Client: A methionine on a helix of this target, an HTH gntR-type domain-containing protein from Clostridium, sits among several hydrophobic side chains of my 64-residue minibinder.

The target sequence is: MLIEIQFDSETPIYMQIRNEIVKAIATGKLKDGDGLPSVRQMSSMIEVNLHTINKAYNILKSEGYVQIDRRKGVIVKVDKKESYKTEFEEKMELILSESFLMGISEEEVLKRVKENFKKFSKED

The starting binder is: MKRELIEDRPGLRVYRLGKIILLIILEKDGKWYFDIQLDSGVTLRIPVKSFEEAEEWADRIEAQ

How do they meet?

Consultant: That is target Met45, cupped by binder Ile36, Leu38 and Ile61. Nearby, the binder's fifth strand pairs with the target's N-terminal strand, and its helix reaches target Phe7 and Glu47. All structures and binding changes here are computed from modelled interfaces, not measured. Each trial is compared with the parent, the best design so far.

Client: What does Ser40Pro do in a binder loop?

Consultant: Predicted binding is weaker. Serine only grazes target Pro37, and the proline variant cannot be placed reliably. Proline may restrict the loop leading into the pairing strand, but that is uncertain.

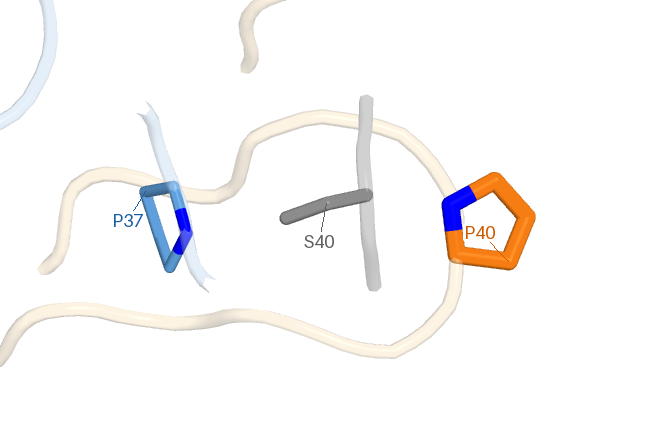
Ser40Pro overlaid on the parent's pose near target Pro37, with the old side chain gray, the new one orange and the target blue. These views use one predicted model apiece and draw its polar contacts as dashes; the description keeps to bonds found in a majority of the models.

Client: And Pro47Val, in the fifth strand?

Consultant: The modelled interaction gets much stronger. Valine still rests against target Glu4 and Gln6 and adds a backbone hydrogen bond with target Ile5. Proline has no amide hydrogen to donate, so replacing it probably extends the strand pairing. Elsewhere, binder Leu44 gains target Met45, while binder Gly41 and Val42 lose target Met1 and Ile3, respectively. Val47 is carried forward.

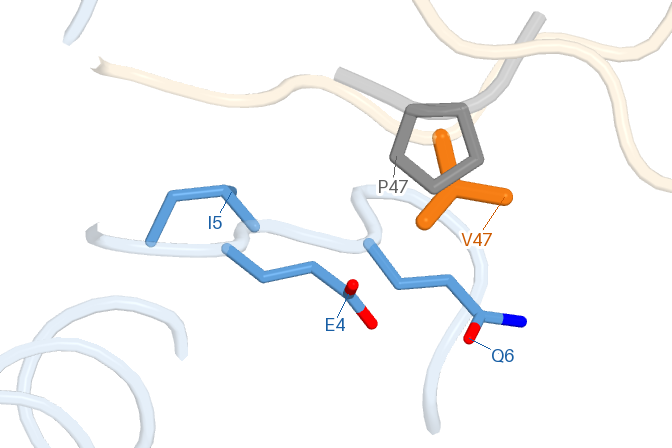
Pro47Val beside target Glu4, Ile5 and Gln6.

Client: What about Ile36Met, in the fourth strand?

Consultant: Predicted binding is essentially unchanged. Either hydrophobic side chain lies against target Met45. Binder Gly41 regains its backbone bond to target Met1, but the parent stays.

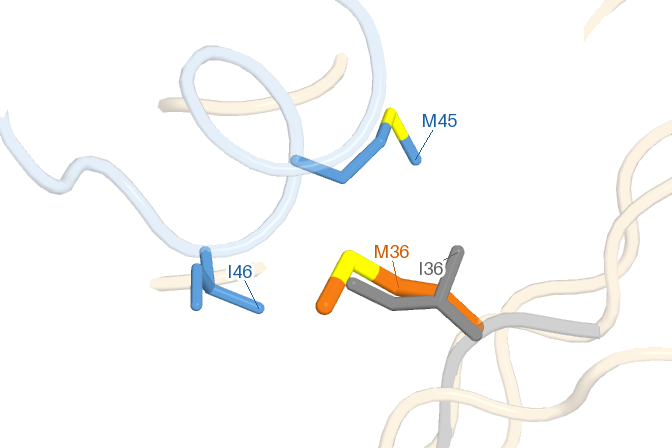
Ile36Met with target Met45 and Ile46.

Client: How does Arg45Trp fare in the pairing strand?

Consultant: It is expected to reduce affinity sharply. Arginine lies across target Leu2 and Glu4, its backbone bonded to target Ile3 and Ile5. The variant has no dependable pose, so I can only infer that a bulky neutral ring suits this partly acidic surface poorly.

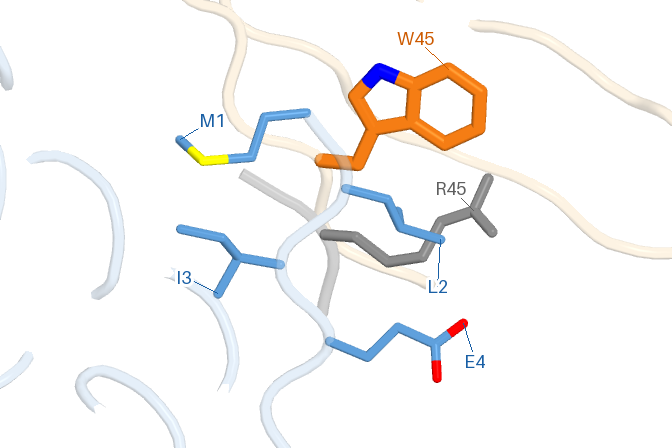
Arg45Trp along target Met1, Leu2, Ile3 and Glu4.

Client: And Gln37Pro, in the fourth strand?

Consultant: The predicted effect is negative. Neither residue keeps contact with the target, suggesting an indirect effect. Binder Val42 regains target Ile3, but binder Trp57 and Arg60 lose their packing and salt bridge with target Glu47, and binder Gln64 stops packing against target Ser44. The edit is set aside.

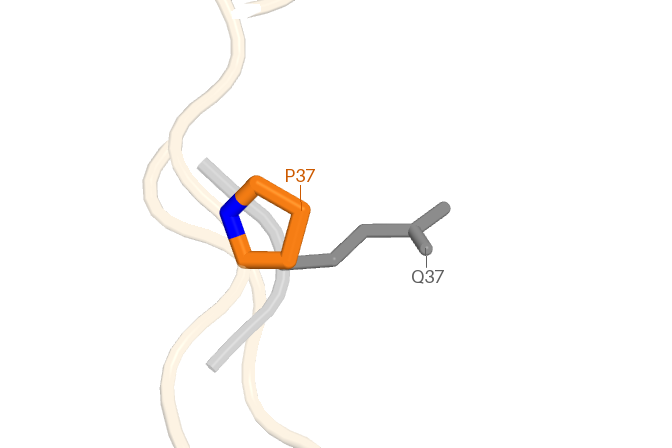
Gln37Pro, with no target residue close enough to draw.

Client: What happens with Gln64Trp, at the binder's C-terminus?

Consultant: Predicted binding is much weaker. Glutamine leans on target Ser44 and hydrogen-bonds to its backbone. Losing that slim polar side chain may matter, though the variant's placement is too uncertain to tell.

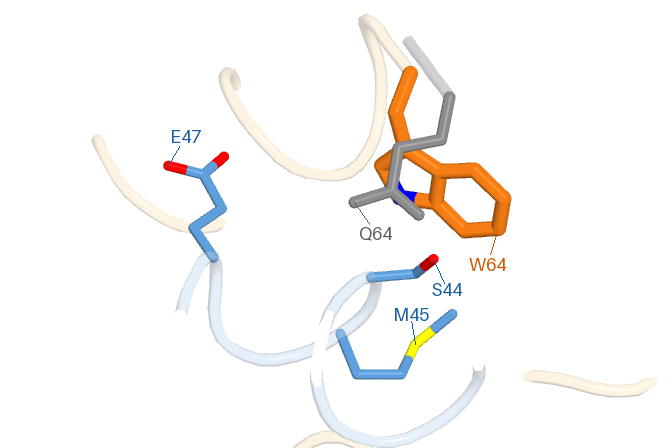
Gln64Trp near target Ser44, Met45 and Glu47.

Client: What about Gly41Leu, where the pairing strand begins?

Consultant: The predicted effect is neutral. Glycine hardly reaches target Met1, whereas leucine forms a backbone bond with it and touches target Asp34. These additions bring no evident benefit, and glycine stays.

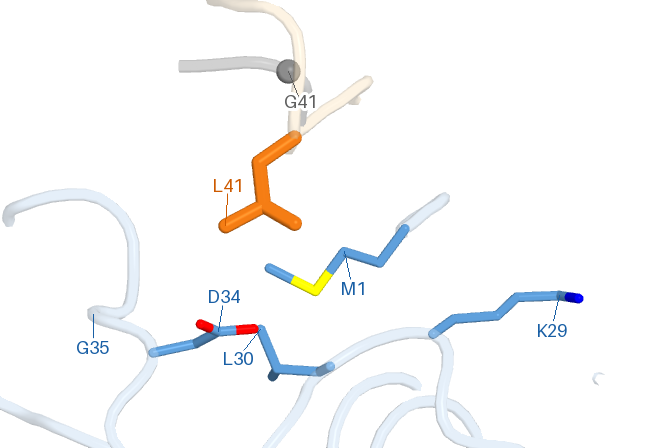
Gly41Leu among target Met1, Leu30 and Asp34.

Client: And Ile61Phe, in the binder's helix?

Consultant: The modelled interaction gets much weaker. Both residues touch target Met45, but binder Leu38 and Gln64 lose their packing against target Gln41 and Ser44, respectively, although binder Gly41 bonds to target Met1 again. The larger ring may nudge its neighbours off the target helix.

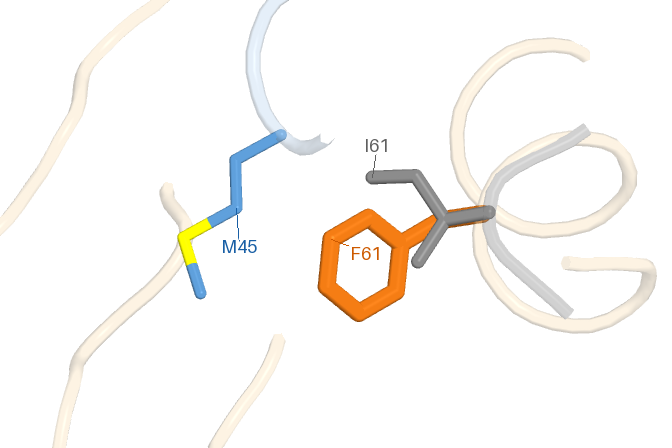
Ile61Phe against target Met45.

Client: What does Arg45Lys do?

Consultant: It is predicted to bind far more weakly. Lysine keeps the charge, the packing against target Leu2 and Glu4, and the backbone bonds, so the contacts do not explain the drop.

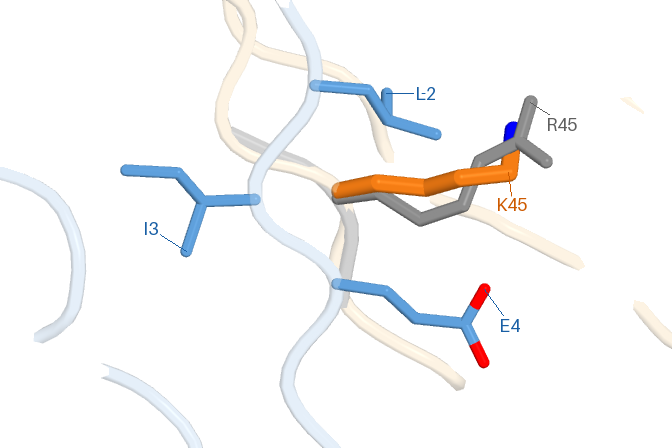
Arg45Lys beside target Leu2, Ile3 and Glu4.

Client: And Thr43Phe, on the same strand?

Consultant: That is expected to reduce affinity. Both residues touch target Leu2 and pair with the backbone of target Met1 and Ile3. With contacts unchanged, one guess is that threonine's branched shape supports this strand better.

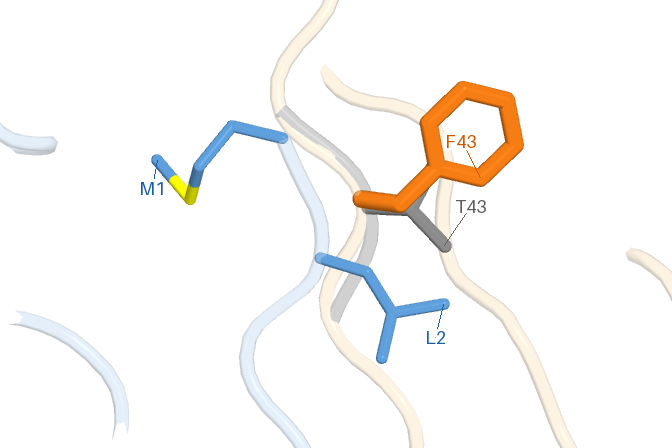
Thr43Phe next to target Met1 and Leu2.

Client: How about Trp57Arg, in the helix?

Consultant: Predicted binding is stronger. Tryptophan covers target Phe7, Ile46 and Glu47. Arginine keeps the Phe7 contact and forms a salt bridge with Glu47, suggesting that complementary charge is worth more here than broad packing. Arg57 joins the parent.

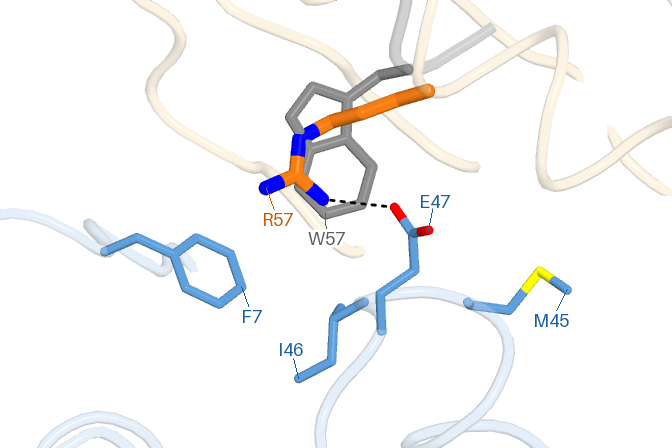
Trp57Arg facing target Phe7, Ile46 and Glu47.

Client: What does Gln37Pro do on this parent?

Consultant: Here it is expected to enhance affinity, and it is kept. Position 37 still makes no lasting target contact. Binder Ile20 now meets target Met45, binder Gly41 bonds to target Met1, and binder Val42 reaches target Ile3. Meanwhile, binder Leu38 leaves target Met45 and binder Ile46 leaves target Ile46. The target Glu47 contacts survive this time, perhaps thanks to Arg57, which could explain the reversal.

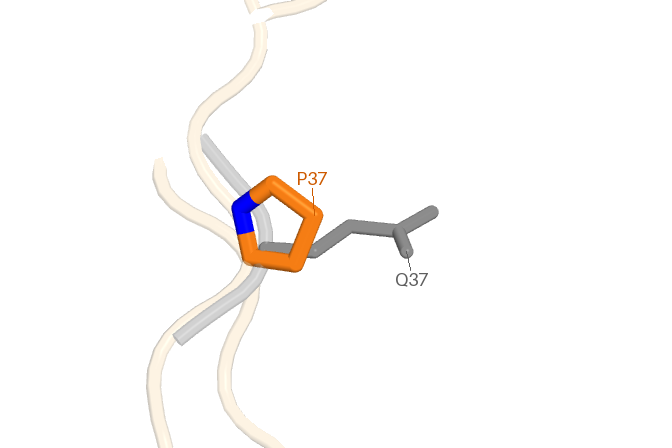
Gln37Pro, with no target residue within drawing range.

Client: And Val42Ile, in the pairing strand?

Consultant: Expected affinity stays about the same. Isoleucine retains target Met1, Ile3 and Pro37 and also reaches target Leu30. The extra carbon seems to fit without helping, so valine remains.

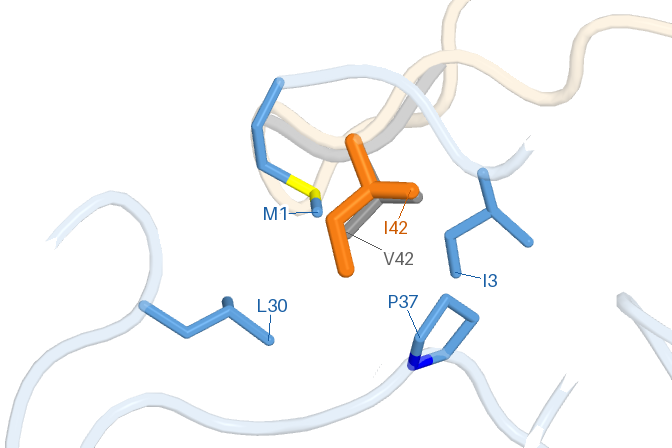
Val42Ile among target Met1, Ile3, Leu30 and Pro37.

Client: What about Arg57Tyr?

Consultant: The predicted effect is strongly negative. In this parent, arginine touches target Phe7, bonds to the backbone of target Ile46 and pairs with target Glu47. Tyrosine keeps Phe7 and Ile46 and adds a bond to target Met45's backbone, but the salt bridge disappears and binder Ile61 loses Met45. This again points to the value of positive charge.

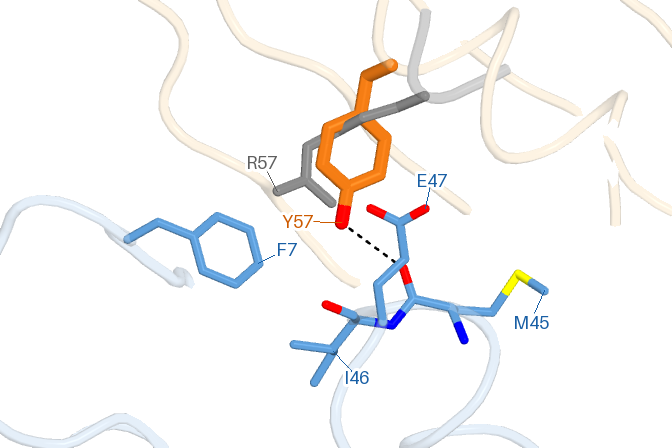
Arg57Tyr with target Phe7, Met45, Ile46 and Glu47.

Client: How does Leu44Trp do, midway along the pairing strand?

Consultant: Predicted binding is far weaker. Leucine nestles among target Ile3, Met42, Met45 and Ile46. Tryptophan gives up Met45 and reaches target Ile5 and Ile17. Despite some gains elsewhere, binder Leu38 loses target Gln41 and binder Val42 loses target Pro37. The ring is probably too large to fit without rearranging the interface.

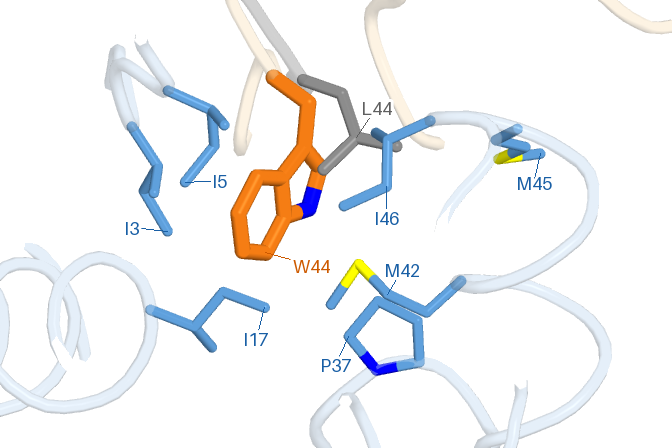
Leu44Trp surrounded by target Ile3, Ile5, Ile17, Met42, Met45 and Ile46.

Client: And Ile36Tyr?

Consultant: The modelled interaction weakens greatly. Tyrosine still touches target Met45 and adds a hydrogen bond to its backbone. Other contacts appear too, but binder Ile20 loses target Met45 and binder Leu44 loses target Met42. Since methionine is tolerated here, rigid bulk is the likelier problem.

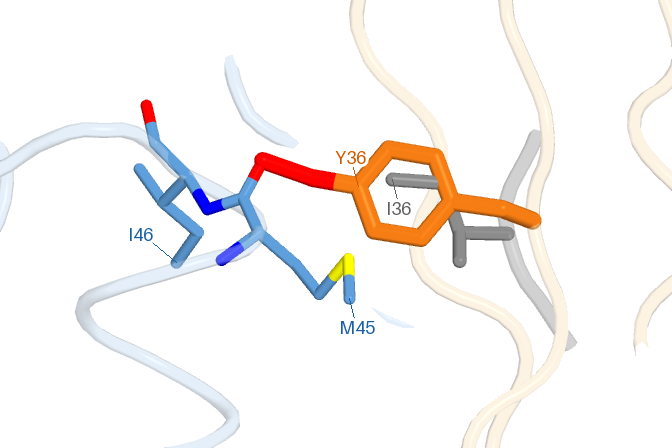
Ile36Tyr beside target Met45 and Ile46.

Client: What does Lys28Pro do, in a binder loop?

Consultant: Predicted binding hardly moves. Neither residue has a stable contact with the target, and the parent is retained.

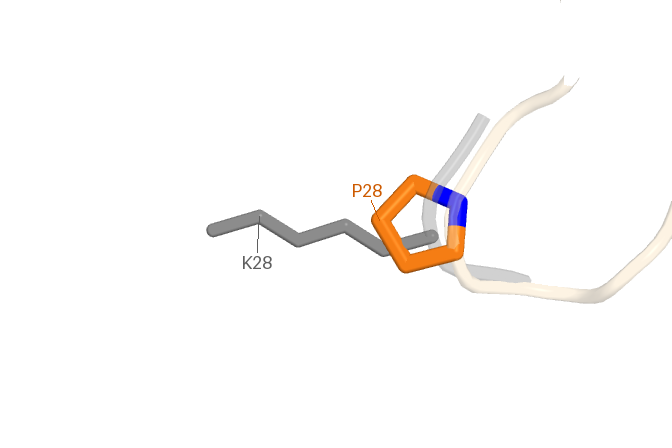
Lys28Pro, with no target residue near enough to show.

Client: And Arg45Lys on the current parent?

Consultant: It is predicted to bind more weakly. The backbone bonds to target Ile3 and Ile5 persist, but packing against target Leu2 and Glu4 is lost. Lysine also falls short in the earlier trial with that packing intact, so arginine's longer reach or broader charged tip may matter in ways the contacts miss.

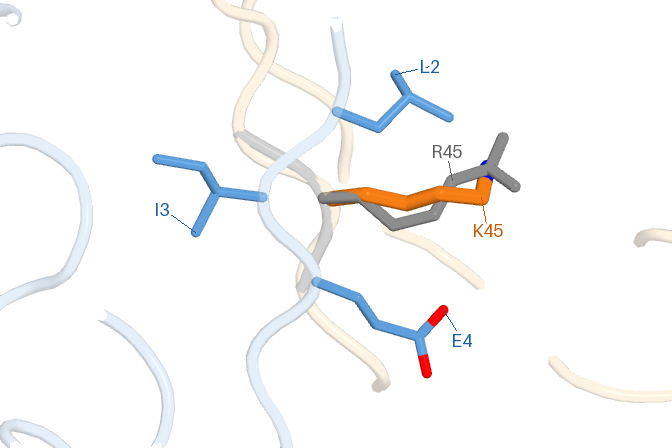
Arg45Lys alongside target Leu2, Ile3 and Glu4.

Client: Which design comes out best?

Consultant: Gln37Pro/Pro47Val/Trp57Arg, which has a confidently modelled interface and is predicted to bind much more tightly than the start.

Its sequence is: MKRELIEDRPGLRVYRLGKIILLIILEKDGKWYFDIPLDSGVTLRIVVKSFEEAEERADRIEAQ

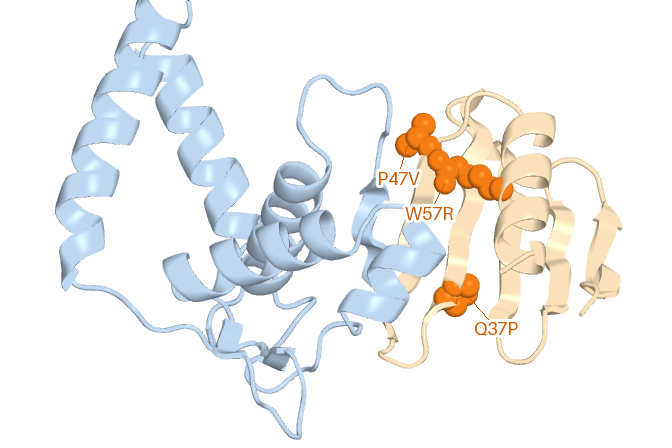
The whole complex, with the target pale blue, the binder pale orange and the side chains of Gln37Pro/Pro47Val/Trp57Arg as orange spheres.

Client: So what does this target want from a binder?

Consultant: The predictions favor a strand, binder positions 41 to 47, whose backbone pairs with target Met1, Ile3 and Ile5. Along it they prefer threonine at 43, arginine at 45 and valine over proline at 47. They favor aliphatic side chains at binder 20, 36, 44 and 61 around target Met45, and at 38 and 42 against target Pro37. Binder Arg57 and Arg60 supply positive charge for target Glu47, and binder Gln64 offers a hydrogen bond to target Ser44.

They disfavor aromatic replacements at binder 36, 43, 44, 45, 57, 61 and 64, even where new contacts appear, as well as lysine at 45 and proline at 40. Proline at 37 is favored only with Arg57 present, so an edit is best judged on the design that will carry it.